# Mutating a nanobody against an Edaphocola GyrI-like protein

The target was a GyrI-like domain-containing protein from Edaphocola, possibly a single domain of it: MEPQVVMLEPIRIGGYSTQTSYLVNTLAQLWGRFMPQRKQIQLPADDNLYSVAVYPEDFFEGMQPGKLFERRAAVCMNEATVLLPDMEEWIIPGGLYAVFRHVGAHTDMRTIDYIFREWLPQNGFYALDARPHFEILGAKYKQGDPASEEDIYIPVRKK

The starting binder was a 121-residue nanobody: QVQLVESGGRLVQTGGSLRLSCAASGDISSTFFMGWFRQAPGKEREFVAAIRVSDGSTYYADSVAGRFTISRDNAKNTVALQMNSLKPEDTAIYYCAALHGVYLRGDPRYWGQGTQVTVSS

Computed backbone of the complex, before any changes:
């Protein structure tokens, strides 16, 4: 599997966030809070959902199971978008991203395993960058379905 | 995928010792940590102990530190939890866990079916 490496413009997003770790997984609670409320967001910029992971700068060095990182559940915004009062806004920074097509259920980790175990160490041209990782969940996303499709965006920089 | 099978849970007296074992099968090459969680009746599942696959570093919940020891046999893909000085509050179903790498969505923790530990007074 070879990714497309693309240059993205910054993306404005808005929604909810949580702090999580391998010891205390709050991701299901995050999405359980977000999904009912997202329908009240006025005029999102597209119909996609954005699943974002924001890692501390040293997260992958000397990993500990209790080390916290941030997850975000969000929609894309433009100038007309009106979020709920308790929602937060963020910018996914622009720049180079390696884009991988995932086909499978959300519990299928094969694409993530390939990216970090095989592609990143072996590709020769790109290194992981310190910007957020994210997925765009579009019309082909089907939670729990092995035929589900989504794109995984991994921030990269030229070596 | 990873499959996990726990064994060793039983009834023991307060102050006693017990050793739990977990056999892992399948591809564990993407597993960062292996460990143990427990769930007492009416409570949420809580962390007990973990061992980092890459270097064997160990981590313990405060409630078990100094009493429990986690270890791993790389050749047999097994993880053990030696439990000493057991207390009634250690009564729970103990779950073996494999903690996979970076995740963007979903729970990266794989679970066994659990083994019951009961500590009587």

Residues are numbered sequentially along each chain, not by an antibody scheme. All structures and binding effects described here were computed, not measured.

The site included a target loop bearing Tyr22, Leu23 and Asn25, another bearing Met63 to Pro65, a helical stretch from Ile112 to Arg117, and the acidic pair Glu135 and Glu150. The binder's CDR3 made most of the contacts, assisted by CDR1, CDR2 and the framework. Each design was built on, and compared with, the best so far, called the reference.

## 1. Position 99

Consider arginine in place of the binder's Leu99, which was predicted to worsen binding greatly. This CDR3 leucine had packed on the target's Tyr22, and the mutant could not be placed reliably. A long, charged side chain probably suited that hydrophobic contact poorly.

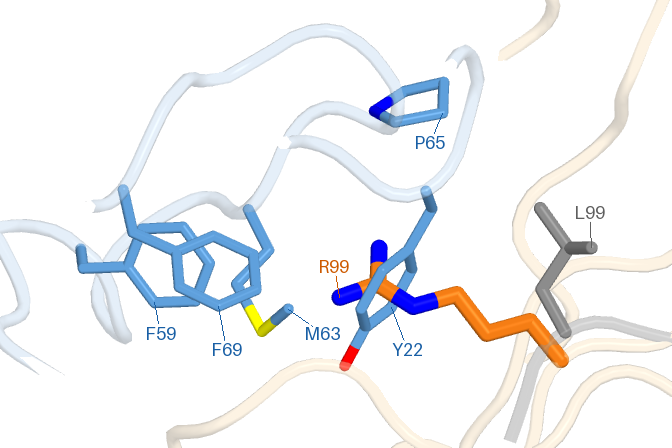
Arginine in place of Leu99, overlaid on the earlier pose near target Tyr22 and Met63, with the old side chain gray, the new one orange and target residues blue. Each close-up shows one of several predicted models, with close polar atoms joined by dashes; a bond that most other predictions lack is treated as absent in the text.

## 2. Positions 59 and 103

For glycine in place of Tyr59 and threonine in place of Tyr103, the model expected binding to fall sharply. In CDR2, Tyr59 had rested on target Gln64 and Pro65; in CDR3, Tyr103 had lain against target Thr20, Tyr22 and Phe69. No dependable pose emerged, perhaps because two broad aromatic surfaces vanished together.

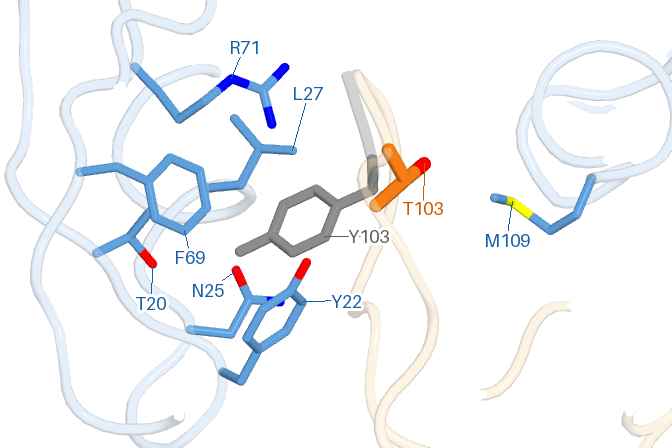
Threonine in place of Tyr103, near target Thr20, Tyr22 and Phe69.

## 3. Position 52

When the binder carried lysine in place of Arg52, its predicted affinity held about steady. Both long, basic side chains hydrogen-bonded from CDR2 to the backbone of target Met63, which may explain the tolerance despite some packing lost elsewhere. The reference kept arginine.

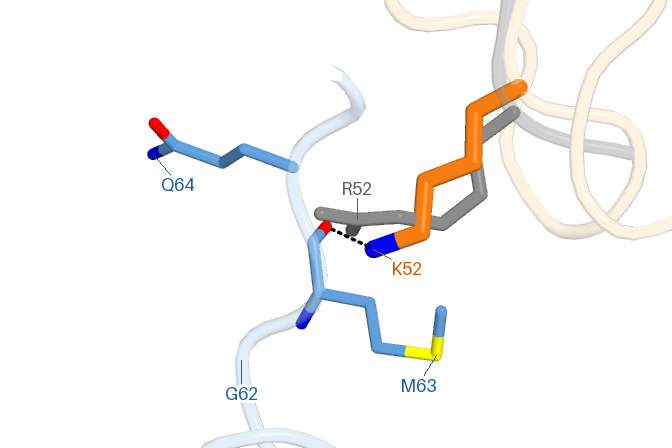
Lysine in place of Arg52, beside target Gly62, Met63 and Gln64.

## 4. Position 59

Consider methionine in place of Tyr59, which worsened predicted binding. The pose became uncertain. Methionine, like glycine earlier, lacks a flat ring, suggesting that target Gln64 and Pro65 favored an aromatic partner.

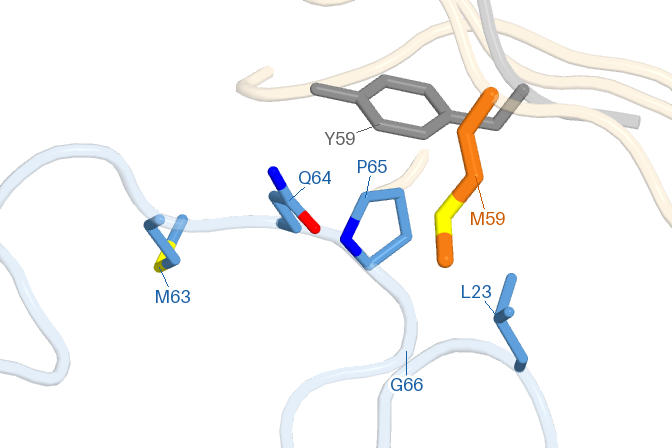
Methionine in place of Tyr59, near target Gln64 and Pro65.

## 5. Positions 33 and 102

For tyrosine in place of Phe33 and proline in place of Val102, the model expected binding to fall, and found no trustworthy pose. Phe33 of CDR1 had packed on target Tyr22 and Met63 to Pro65, while the backbone of Val102 had hydrogen-bonded to Tyr22. The added hydroxyl may have crowded the interface, or proline, rigid and lacking an amide hydrogen, may have disturbed CDR3.

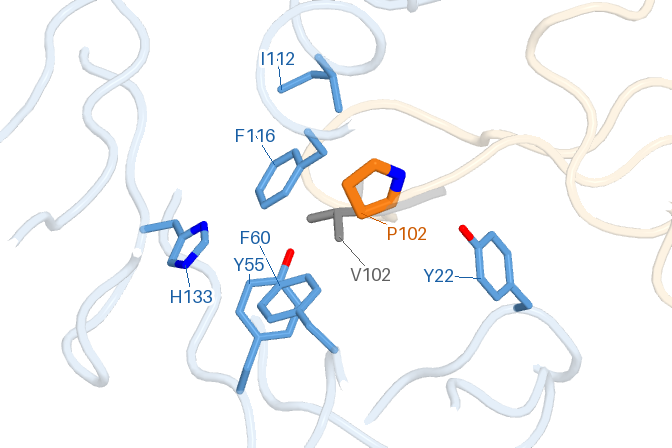
Proline in place of Val102, near target Tyr22, Tyr55 and Phe116.

## 6. Positions 29, 32, 101 and 108

With tyrosine in place of Ser29, isoleucine in place of Phe32, phenylalanine in place of Gly101 and histidine in place of Pro108, the binder's predicted affinity rose. This became the reference.

In CDR1, Tyr29 bonded through its backbone to target Arg117, serine's former partner, and position 32 moved from target Met63 to Tyr22. In CDR3, Phe101 traded glycine's backbone bond to Tyr22 for packing on target Phe60, Ile112 and Phe116. His108 kept proline's Tyr22 contact and added hydrogen bonds to the backbone of target Ser21 and Tyr22. Covering the hydrophobic patch plausibly helped, but no mutation was tested alone.

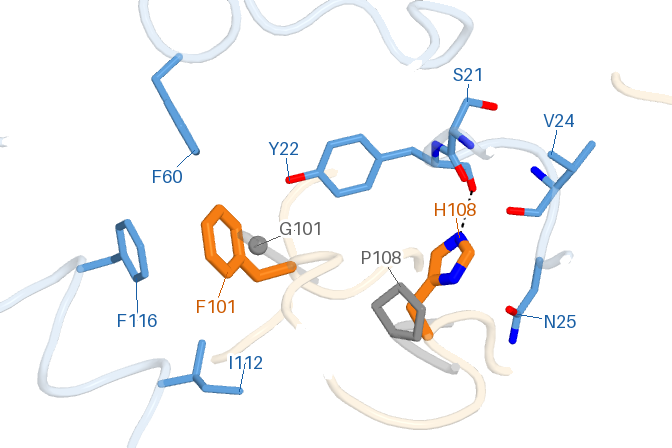
Histidine in place of Pro108 and phenylalanine in place of Gly101, with target Ser21, Tyr22, Ile112 and Phe116.

## 7. Positions 102 and 108

Consider tryptophan in place of Val102 and threonine in place of His108, which were predicted to weaken binding. Tryptophan packed on target Tyr22 and Phe69, as valine had in the reference. Threonine touched target Met109 but lost histidine's hydrogen bonds, and framework Phe37 left target Leu23. Either loss could have mattered.

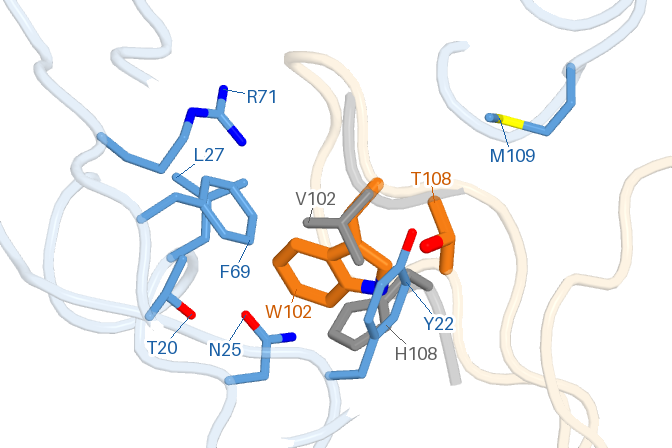
Tryptophan in place of Val102 and threonine in place of His108, with target Tyr22, Phe69 and Met109.

## 8. Position 103

For glutamate in place of Tyr103, the model expected binding to hold. The reference tyrosine now packed on target Ile112 and Phe116 and hydrogen-bonded to His133. Glutamate kept these contacts and bonded to target Tyr55, perhaps offsetting the cost of charge in hydrophobic surroundings. It was not adopted.

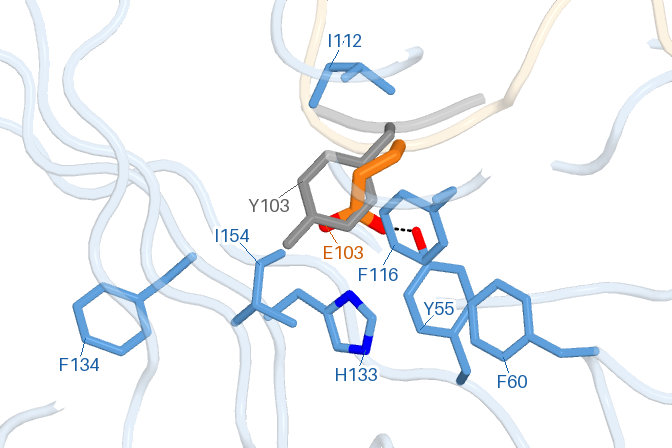
Glutamate in place of Tyr103, among target Tyr55, Ile112, Phe116 and His133.

## 9. Positions 52 and 109

When the binder carried leucine in place of Arg52 and threonine in place of Arg109, its predicted affinity dropped steeply. The arginines had bonded to the backbone of target Met63 and Leu23, respectively. Leucine's side chain cannot hydrogen-bond and threonine's is short, but without a reliable pose the cause stayed unresolved.

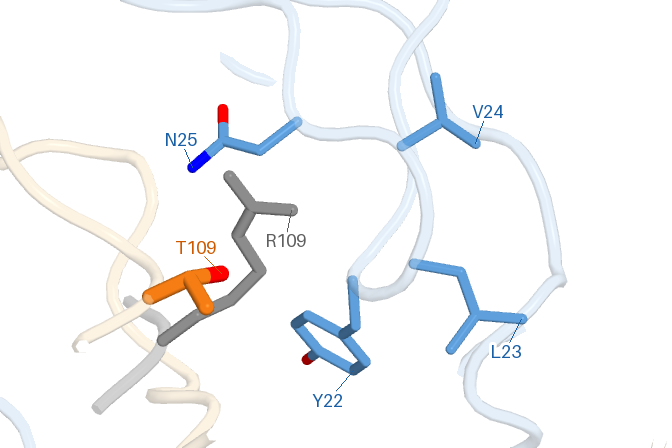
Threonine in place of Arg109, near target Leu23 and Val24.

## 10. Positions 29, 99, 100 and 109

Consider lysine in place of Tyr29, glutamine in place of Leu99, asparagine in place of His100 and phenylalanine in place of Arg109, which together greatly worsened predicted binding. The complex could not be modelled with confidence. His100 had only grazed the target. Likelier problems were a positive charge near target Arg117 or, again, a polar side chain against target Tyr22.

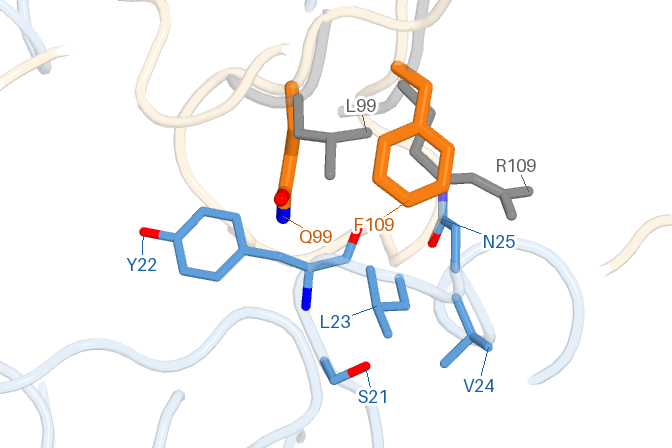
Phenylalanine in place of Arg109 and glutamine in place of Leu99, overlaid on the earlier pose near target Tyr22 and Leu23.

## 11. Position 29

For phenylalanine in place of Tyr29, the model expected little change in binding. The backbone bond to target Arg117 survived, and the ring packed on Asp113 and Arg117. The hydroxyl seemed dispensable, though the reference kept tyrosine.

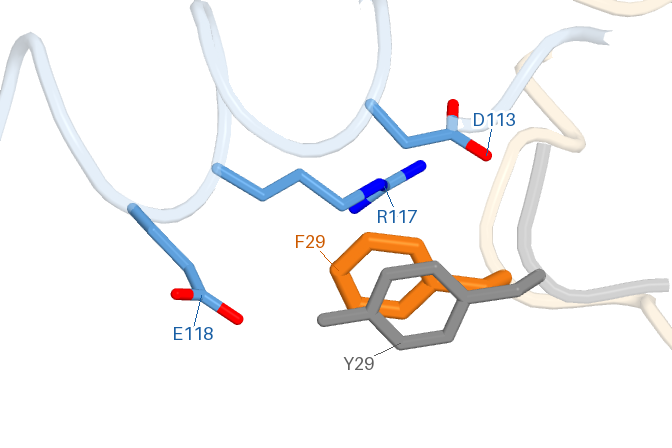
Phenylalanine in place of Tyr29, beside target Asp113 and Arg117.

## 12. Position 107

With leucine in place of Asp107 in CDR3, the binder's predicted affinity fell. Leucine packed on target Tyr22 and Asn25 but could not reproduce aspartate's hydrogen bond to Asn25. New contacts from binder His108 apparently did not compensate.

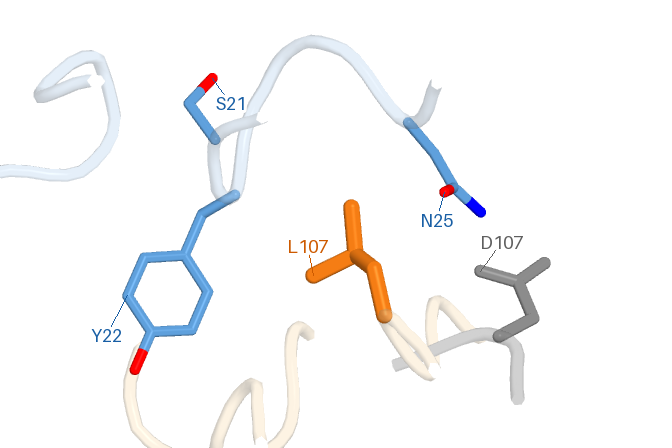
Leucine in place of Asp107, beside target Tyr22 and Asn25.

## 13. Positions 104, 107, 108 and 109

Consider isoleucine in place of Leu104, glutamate in place of Asp107, phenylalanine in place of His108 and valine in place of Arg109, which were predicted to weaken binding severely. Ile104 packed on target Ser51 and Glu135, where leucine had made only light contact. However, the other positions lost their hydrogen bonds to the target's Ser21 to Asn25 loop, which probably outweighed that gain.

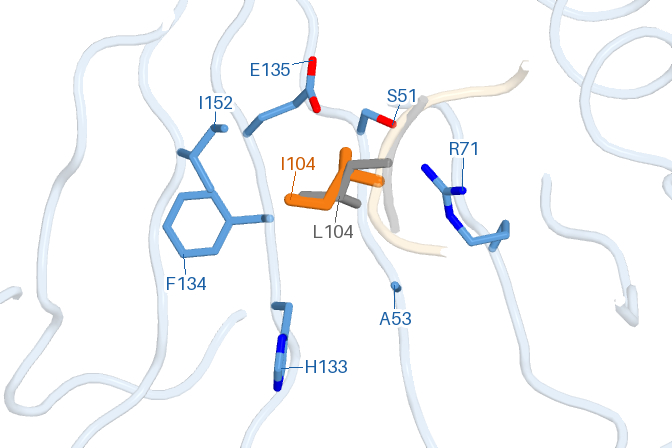
Isoleucine in place of Leu104, near target Ser51 and Glu135.

## 14. Position 107

For glutamate in place of Asp107 alone, the model expected binding to hold, and the reference stayed. The longer acid still hydrogen-bonded to target Asn25. That bond may have distinguished it from leucine, and glutamate by itself could not explain the previous design's decline.

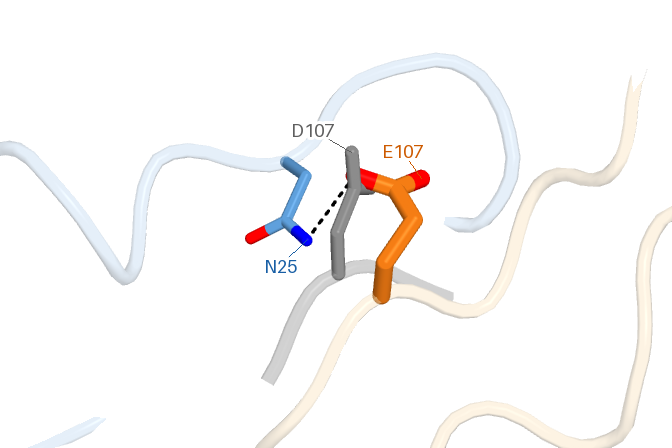
Glutamate in place of Asp107, beside target Asn25.

## 15. Positions 102 and 103

When the binder carried glutamine in place of Val102 and arginine in place of Tyr103, its predicted affinity rose greatly. This became the reference.

Gln102 kept valine's packing on target Phe69 and added hydrogen bonds to Thr20 and the Ser21 backbone. Arg103 left target Phe116 and His133, bonded to the target's His102 and His106, and took over the salt bridges to Glu135 and Glu150 from binder Arg105, which now bonded to target Gln143. Better matching of polar groups probably helped, though the two mutations were never separated.

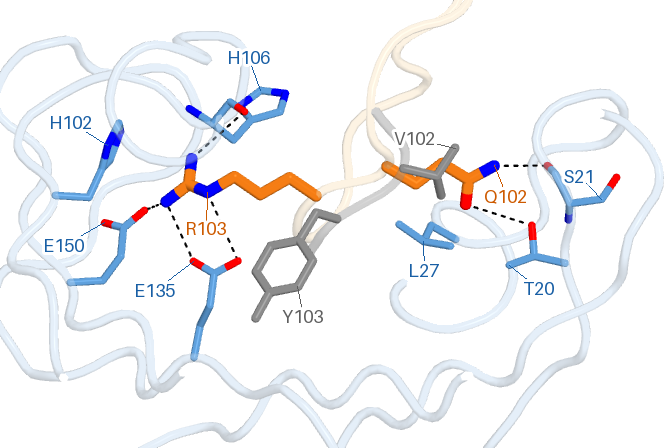
Arginine in place of Tyr103 and glutamine in place of Val102, with target Thr20, Ser21, Glu135 and Glu150.

## 16. Positions 29, 30, 32 and 107

Consider histidine in place of Tyr29, glutamate in place of Ser30, methionine in place of Ile32 and tyrosine in place of Asp107, which greatly worsened predicted binding. The original residues had contacted target Arg117, Asp113, Tyr22 and Asn25, respectively. Glutamate could have repelled Asp113, to which serine had hydrogen-bonded, but no credible pose was available to check this.

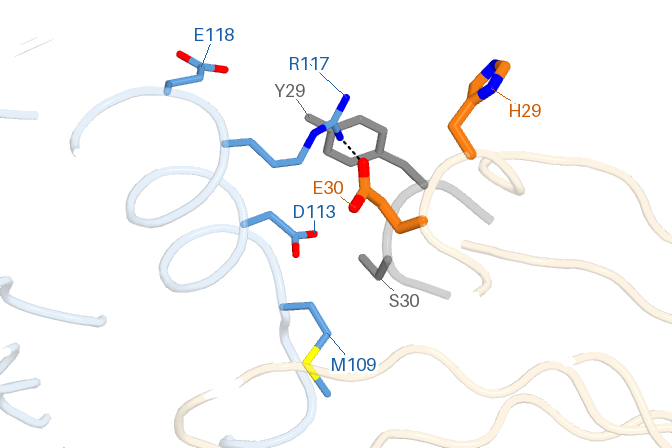
Glutamate in place of Ser30 and histidine in place of Tyr29, near target Asp113 and Arg117.

## 17. Positions 52 and 100

For histidine in place of Arg52 and arginine in place of His100, the model expected binding to fall. Arg100 gained packing on target Met109, but His52 lost the bond to Met63, and CDR1 contacts with target Asp113 disappeared. Histidine may have lacked the reach of arginine or lysine.

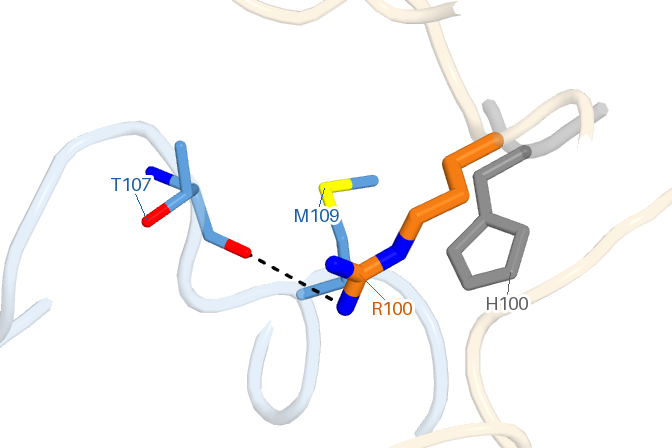
Arginine in place of His100, near target Thr107 and Met109.

## 18. Position 109

With asparagine in place of Arg109, the binder's predicted affinity rose, and this became the reference. Local contacts did not explain it: asparagine lost the bond to target Leu23 and only brushed Tyr22 and Asn25. CDR3 may have settled better, since Gln102 gained packing on target Thr20 and Asn25 and the Leu104 backbone bonded to target Trp31, although other hydrogen bonds were lost.

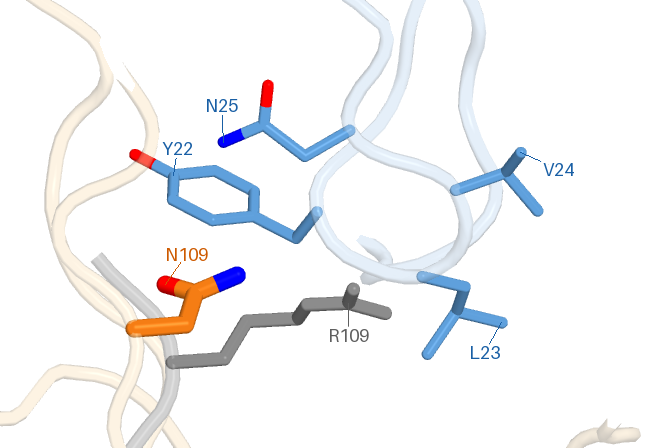
Asparagine in place of Arg109, near target Tyr22, Leu23 and Asn25.

## What the predictions favored

Design 18 was the best overall, with a confidently modelled interface and predicted binding far better than at the start. It carried Tyr29, Ile32, Phe101, Gln102, Arg103, His108 and Asn109.

Its sequence was: QVQLVESGGRLVQTGGSLRLSCAASGDIYSTIFMGWFRQAPGKEREFVAAIRVSDGSTYYADSVAGRFTISRDNAKNTVALQMNSLKPEDTAIYYCAALHFQRLRGDHNYWGQGTQVTVSS

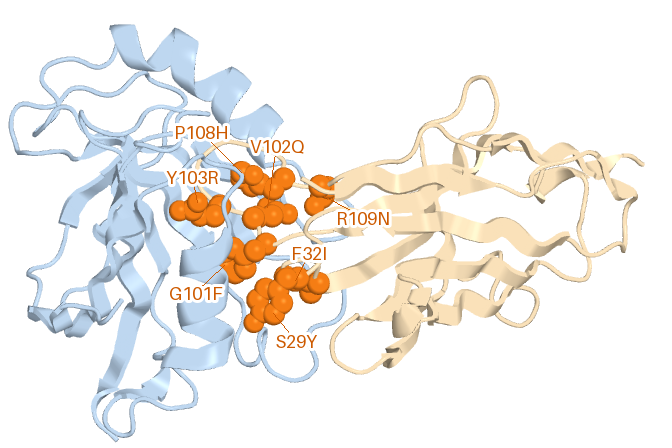
The final complex, with the target pale blue, the binder pale orange and side chains differing from the start as orange spheres.

The predictions favored hydrophobic cover of the target's Tyr22 (binder Ile32, Phe33 and Leu99), Leu23 (framework Phe37 and Phe47), Pro65 (Tyr59), and Ile112 and Phe116 (Phe101). They also favored matched polar partners: binder Gln102 for target Thr20 and Ser21, Arg103 for Glu135 and Glu150, and a long hydrogen-bond donor at position 52 for the Met63 backbone. Either tyrosine or phenylalanine served at binder position 29, either acid at 107, and asparagine outperformed arginine at 109. Support for positions 32, 101, 102, 103 and 108 came from combined mutations.

The clearest things to avoid were arginine at binder position 99, methionine at 59 and leucine at 107. More tentatively, the predictions disfavored an acid facing target Asp113 and the loss of hydrogen-bonding side chains at binder positions 52 and 108.